The target was the antibiotic biosynthesis monooxygenase domain protein from Syntrophotalea.

Target sequence: MALTVVAKFVAKAGKEEELKKEFLERIEPTRAEPGCISYELHQDIDNPAIMVFLENWKSKEDLEKHLAMPYLQSLLGLVGDMCAEPPEIRMATKIA

Starting nanobody, numbered sequentially along the chain: EVQLVESGGGLVQAGGSLRLSCVASGIDISASQIAWYRQPPGNERDWVATIFYSITMYADSVKGRFTVSRDNAKNTLYLQMNSLEPEDTATYYCWDQNNEIWGQGTLVTVSS

Predicted structure:
């Protein structure tokens, strides 16, 4: 069953471009994962510190494989340094 | 009716260690996004650490000293706190992001 993930990150003041660069480096490797249906990074239209991933995965197991990837683990290890708050991550199933 | 109950707080000397527990009911901690926060006396509640599947994330101020973990069989989240400093003095809380539920907190006092 396909799984939707919405992940919101808020960069610390002055870290917006650095954090965005780190995110962009993970786009291609993530999209290449067999379980990845789509993986799209968005930036809030008013606040450049706020960035949102909209993700679709073939299954929850495929998301778990993604979360275990070294390039994602290394990205999430930067959260304490680069983010003003912990990421907000929601998992959902499509109902309409 | 999600409940989170913290325990393990107490008085400890600087440089010491404590392990906090957060026992959950009404949710499956193995599939949950659960975090530790702390509130120093007279201050705002600060994020400490989060666990979500194979991911652990830490605030910069505790990285390398604190370790979050869980025991799925006991439905319990742990926070191992090493090399404690007086600035770590706070009430420590569990927070379940999905249900937006806080525990009651456990007080940690680090004396110099």
């Amino acid at each position: 069953m396909a799984l939707t993930v919405v992940a919101k990150f808020v960069a610390k003041a002055g870290k917006e471009e650095e954090l965005k660069k780190e995110f962009l480096e993970r786009i291609e490797p993530t999209r290449a994962e067999p379980g990845c249906i789509s993986y799209e990074l968005h930036q809030d239209i008013d606040n450049p510190a706020i960035m949102v991933f909209l993700e679709n995965w073939k299954s929850k197991e495929d998301l778990e494989k993604h979360l275990a990837m070294p390039y994602l683990q290394s990205l999430l290890g930067l959260v304490g340094d680069m983010c003003a708050e912990p990421p907000e991550i929601r998992m959902a199933t499509k109902i309409a | 009716e999600v409940q989170l109950v913290e325990s393990g707080g107490g008085l400890v000397q600087a440089g010491g260690s404590l392990r906090l527990s957060c026992v959950a009911s009404g949710i499956d901690i193995s599939a949950s996004q659960i975090a530790w926060y702390r509130q120093p006396p007279g201050n705002e509640r600060d994020w400490v650490a989060t666990i979500f599947y194979s991911i652990t994330m830490y605030a910069d101020s505790v990285k390398g000293r604190f370790t979050v973990s869980r025991d799925n069989a006991k439905n319990t989240l742990y926070l191992q706190m090493n090399s404690l400093e007086p600035e770590d003095t706070a009430t420590y809380y569990c927070w379940d992001q999905n249900n937006e539920i806080w525990g009651q907190g456990t007080l940690v006092t680090v004396s110099s």

All structures and effects described here were predicted by computation, not measured in experiments.

## Trial 1: S54L

S54L was predicted to render the binder less potent than the starting design. In the binder's CDR2, S54 had hydrogen-bonded through its backbone to target Q73. Leucine lost that bond and lay against helix residues E64 and L67 instead, apparently a poor exchange. The starting design remained the current lead.

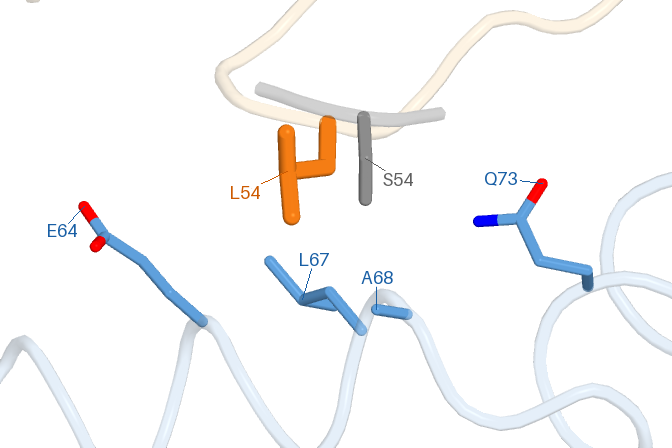
S54L near target E64, L67 and Q73, with the old side chain gray, the new one orange and target residues blue. Dashes in these pictures mark polar contacts in a single prediction; the text follows the consensus of the predictions, so the two can differ.

## Trial 2: E100K

Following E100K, predicted binding was reduced. The CDR3 glutamate had formed a salt bridge with target R90, whereas lysine only grazed E88. Binder Y53, S54 and Q97 each lost a contact too. The charge reversal seemed to forfeit an ion pair without establishing another, and it was dropped.

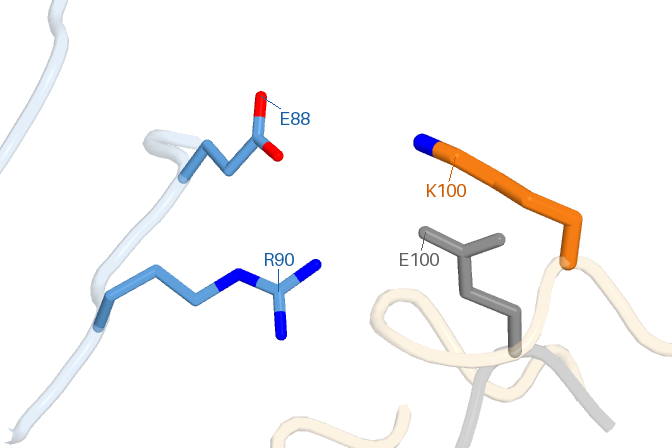
E100K beside target E88 and R90.

## Trial 3: Y53R+Y58L+Q97K

The predicted effect of Y53R+Y58L+Q97K was much weaker binding. In CDR2, R53 paired with target E64, but it gave up tyrosine's packing on L67 and put a positive charge beside K60, a former hydrogen-bond partner. In CDR3, K97 traded a hydrogen bond to the target's I89 backbone for a salt bridge with E88. Position 58 hardly reached the target either way. No single replacement could be blamed, and none was kept.

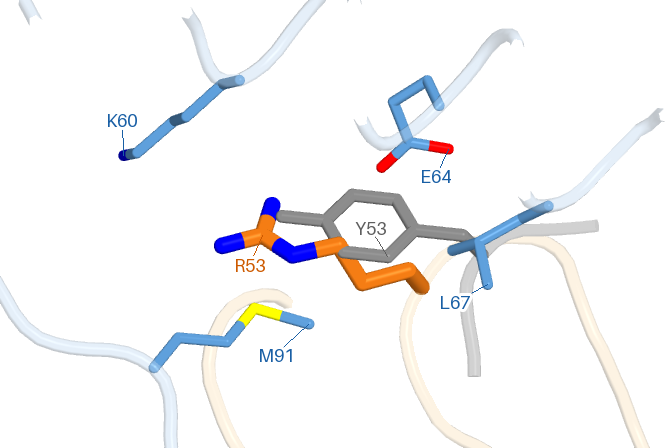
Y53R among target K60, E64, L67 and M91.

## Trial 4: M57F

M57F was expected to make the binder far less potent than the current lead. Both CDR2 side chains rested on target L76, V79 and P87, but the binder's framework W47 lost contact with V79, and S54 lost its bond to Q73. The rigid ring may have disturbed neighbours that flexible methionine accommodated. M57 stayed.

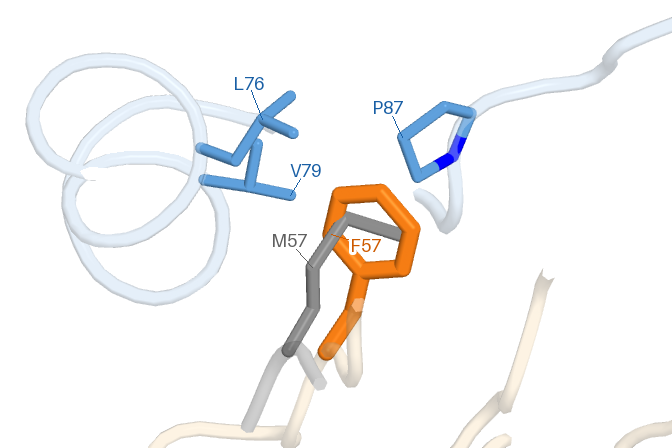
M57F with target L76, V79 and P87.

## Trial 5: S54I

After S54I, modelled binding fell. Isoleucine touched target L67 and A68, but the backbone hydrogen bond to Q73 disappeared. As with leucine, added hydrophobic contact did not seem to compensate, so serine was retained.

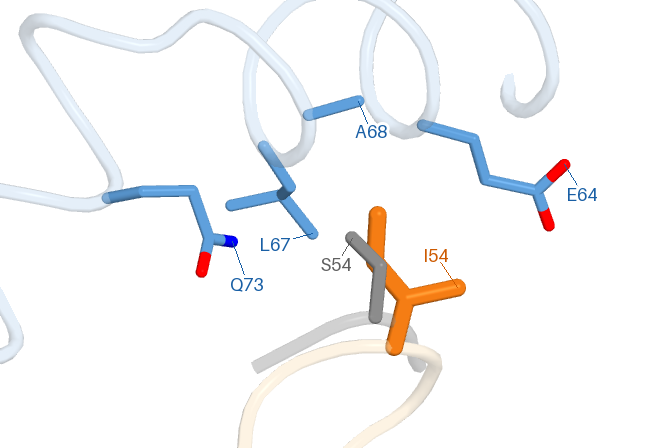
S54I near target L67, A68 and Q73.

## Trial 6: F52P+Y53V+I55V

The expected effect of F52P+Y53V+I55V was far weaker binding. No reliable complex was obtained, so the new contacts were unknown. The original CDR2 residues had together covered target L67, L76, I89 and M91. Shrinking all three, with proline also constraining the backbone, plausibly undermined that hydrophobic contact. The set was discarded.

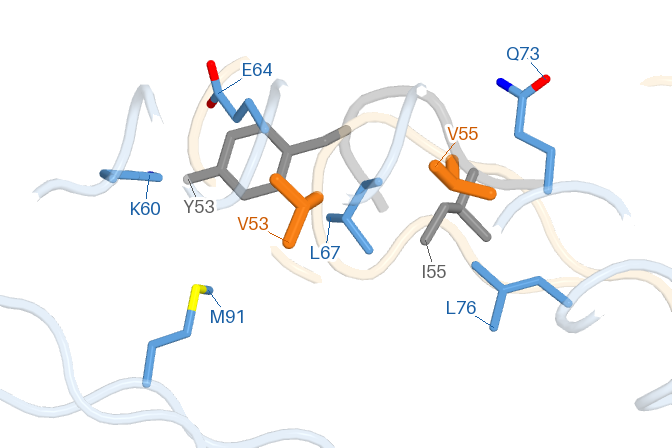
Y53V and I55V with target K60, E64, L67, L76 and M91.

## Trial 7: N98Y

N98Y was predicted to leave the binder less potent than the current lead. In CDR3, the backbone of N98 had hydrogen-bonded to target R90. Tyrosine merely leaned on that arginine, and binder Q97 came away from E88. These losses probably outweighed the ring contact, and N98 was kept.

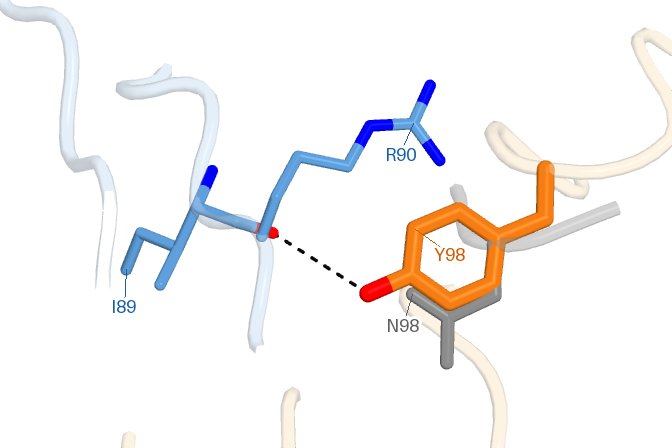
N98Y beside target I89 and R90.

## Trial 8: Y53D

Following Y53D, computed binding dropped sharply. The binder's tyrosine had hydrogen-bonded to target K60 and packed against K60, E64, L67 and M91. Aspartate touched only E64, bringing two negative charges together, and binder S54 lost its bond to Q73. Repulsion and lost packing probably both contributed. The replacement was rejected.

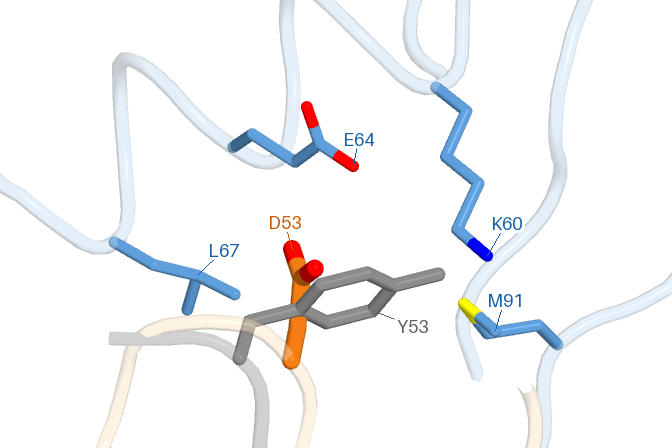
Y53D among target K60, E64, L67 and M91.

## Trial 9: Y53F

The predicted effect of Y53F was weaker binding. Phenylalanine preserved the ring's packing but could not hydrogen-bond to target K60, suggesting that the hydroxyl was useful in this setting. The current lead was unchanged.

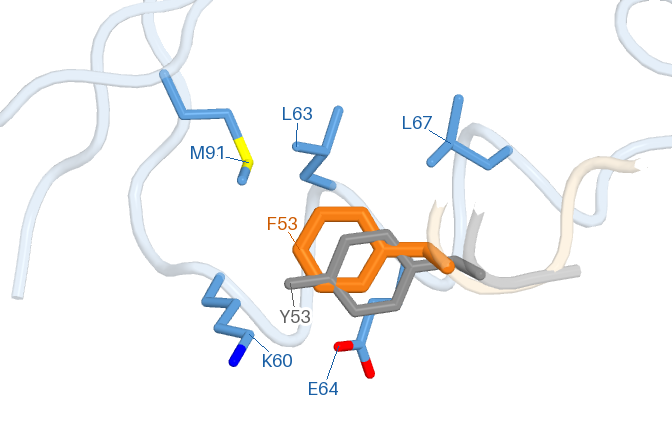
Y53F among target K60, L63, E64, L67 and M91.

## Trial 10: F52L

F52L was expected to render the binder less potent than the current lead. The CDR2 phenylalanine had spanned from target L67 on the helix to I89 and M91 on a strand. Leucine reached only the strand, and binder S54 lost its bond to Q73. Leucine was probably too small to bridge the patch and was not adopted.

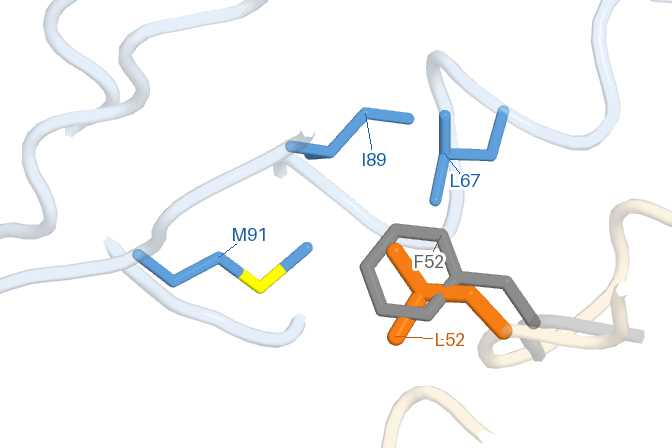
F52L with target L67, I89 and M91.

## Trial 11: F52W

With F52W, predicted binding was enhanced. Tryptophan kept target L67, I89 and M91 and added L63, while binder S54 gained hydrogen bonds to Q73 and the L67 backbone. Binder Y53 lost its bond to K60, and Q97 its packing on E88. The larger ring apparently filled the hydrophobic patch well enough to outweigh this, and the variant became the current lead.

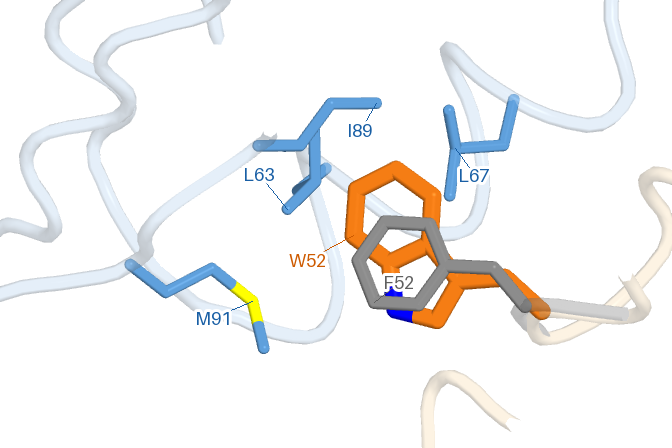
F52W with target L63, L67, I89 and M91.

## Trial 12: Q97F

The expected effect of Q97F was weaker binding. Binder Q97 now only brushed target residues P87 to R90, and phenylalanine settled on P86 in the adjoining loop. Binder Y53 regained its bond to K60, while S54 lost one to Q73. These mixed changes did not clearly explain the decline. Q97 stayed.

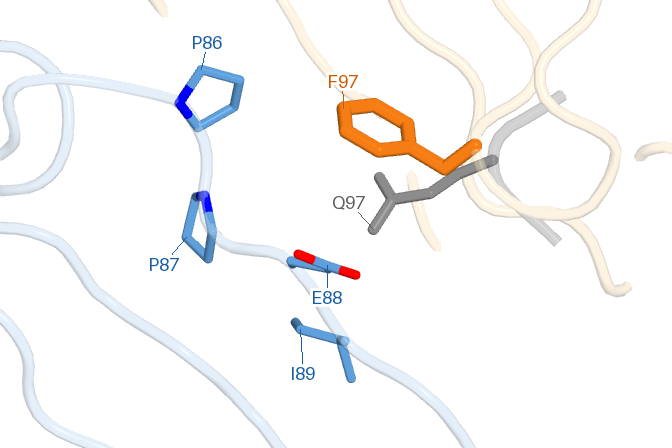
Q97F near target P86, P87, E88 and I89.

## Trial 13: Y53D+M57K+Y58P

Y53D+M57K+Y58P was predicted to make the binder much less potent than the current lead. The model gave no dependable placement on the target. Charges replaced CDR2 side chains that had touched target E64 and L67 (position 53) and L76, V79 and P87 (position 57), and proline may have distorted the backbone. Their separate effects were unresolved, and all were dropped.

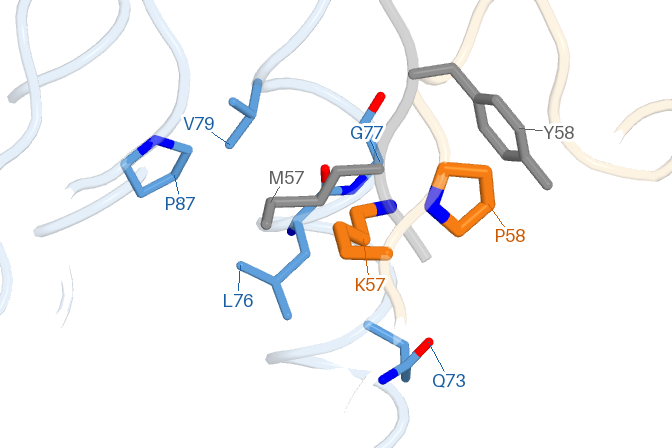
M57K and Y58P with target L76, G77, V79 and P87.

## Trial 14: S54T

Following S54T, modelled binding was reduced. Threonine maintained serine's hydrogen bonds to target Q73 but lost the one to the L67 backbone. Its extra methyl group may have hindered a close approach to the helix, so S54 remained.

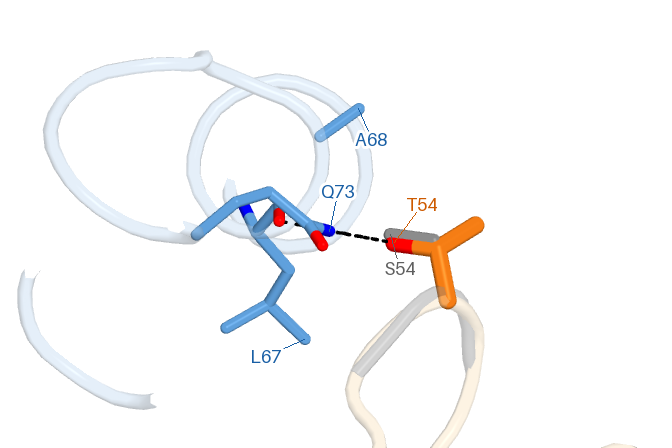
S54T beside target L67, A68 and Q73.

## Trial 15: Y53L+I55A+E100K

The predicted effect of Y53L+I55A+E100K was stronger binding. Binder L53 added target L63 and M91 to tyrosine's contacts with E64 and L67. A55 kept L67 but released L76, and K100 formed a salt bridge with E88 in place of glutamate's with R90. Elsewhere, binder W52 reached target V5, Q33 bonded to the P87 backbone, and S54 switched its hydrogen bonding from L67 and Q73 to E64.

The smaller CDR2 side chains may have let the binder reseat, which could explain why K100 found a partner it had missed in trial 2. No replacement could be credited alone, and all three entered the current lead.

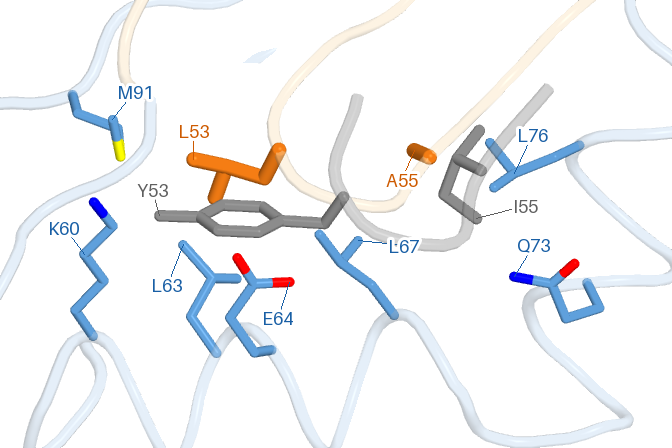
Y53L and I55A with target L63, E64, L67, L76 and M91.

## Trial 16: Q33W

Q33W was expected to leave the binder less potent than the current lead. The CDR1 glutamine had hydrogen-bonded to the backbone of target P87 and I89. Tryptophan packed on both without those bonds. Although binder Q97 and N98 gained bonds to I89 and R90, the exposed backbone seemed better served by glutamine, which was retained.

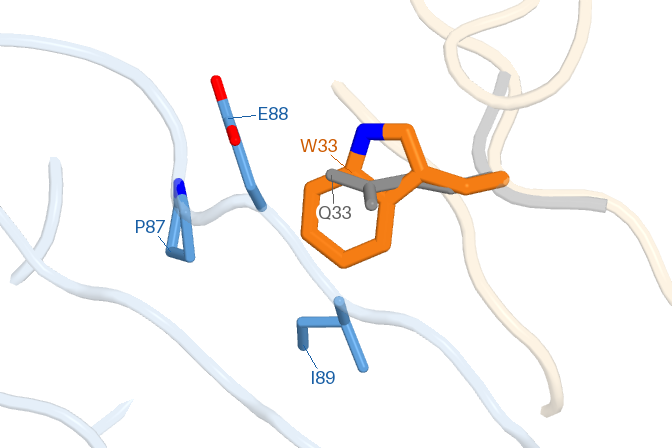
Q33W beside target P87, E88 and I89.

## Trial 17: W52F+S54L+Q97F

After W52F+S54L+Q97F, predicted binding was essentially unaltered. Binder F52 lost target V5, and L53 lost E64. L54 swapped hydrogen bonds to E64 for packing on E64, L67 and A68, while F97 added P86. Gains and losses may have cancelled, although each of the three new residues had fared worse than its alternative in earlier backgrounds. The current lead stood.

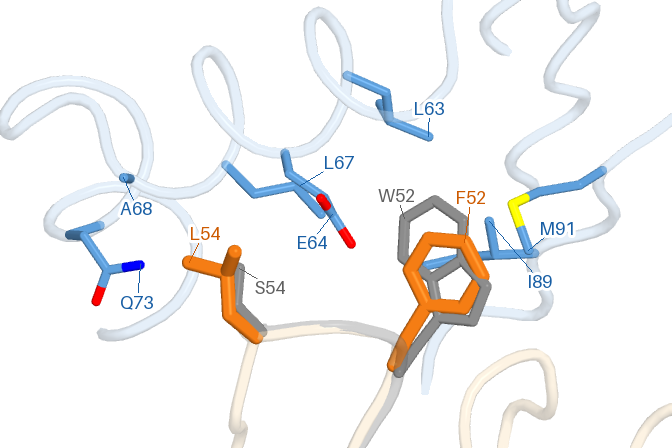
W52F and S54L with target L63, E64, L67, A68, I89 and M91.

## The best design and what the target favored

The best design carried F52W+Y53L+I55A+E100K. It had a confidently modelled interface and was predicted to bind far better than the start.

Final sequence: EVQLVESGGGLVQAGGSLRLSCVASGIDISASQIAWYRQPPGNERDWVATIWLSATMYADSVKGRFTVSRDNAKNTLYLQMNSLEPEDTATYYCWDQNNKIWGQGTLVTVSS

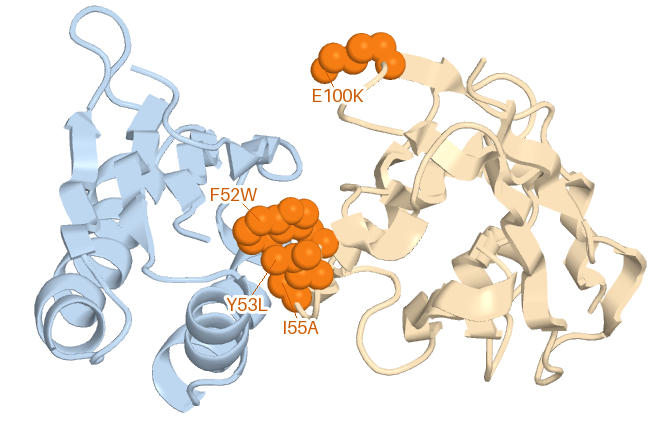
The final complex, with the target pale blue, the binder pale orange and the side chains that differ from the start as orange spheres.

The predictions favored hydrophobic CDR2 side chains over the target's V5, L63, L67, I89 and M91. Binder position 52 did best with a large aromatic, and leucine at 53 worked alongside alanine at 55 and lysine at 100. Flexible M57 suited target L76, V79 and P87, next to the binder's W47 on V79 and P86.

Around this core, the models favored polar binder residues: Q33 bonding to the target's P87 and I89 backbone, a small S54 against the helix, and N98 at R90. Lysine at 100, paired with E88, was supported only together with the CDR2 replacements.

The predictions argued against charge at binder position 53, phenylalanine at 57, a smaller aliphatic residue at 52 and the proline-containing CDR2 combinations. Bulky hydrophobic residues at 33, 54, 97 or 98 were also disfavored as single replacements, even when they added packing.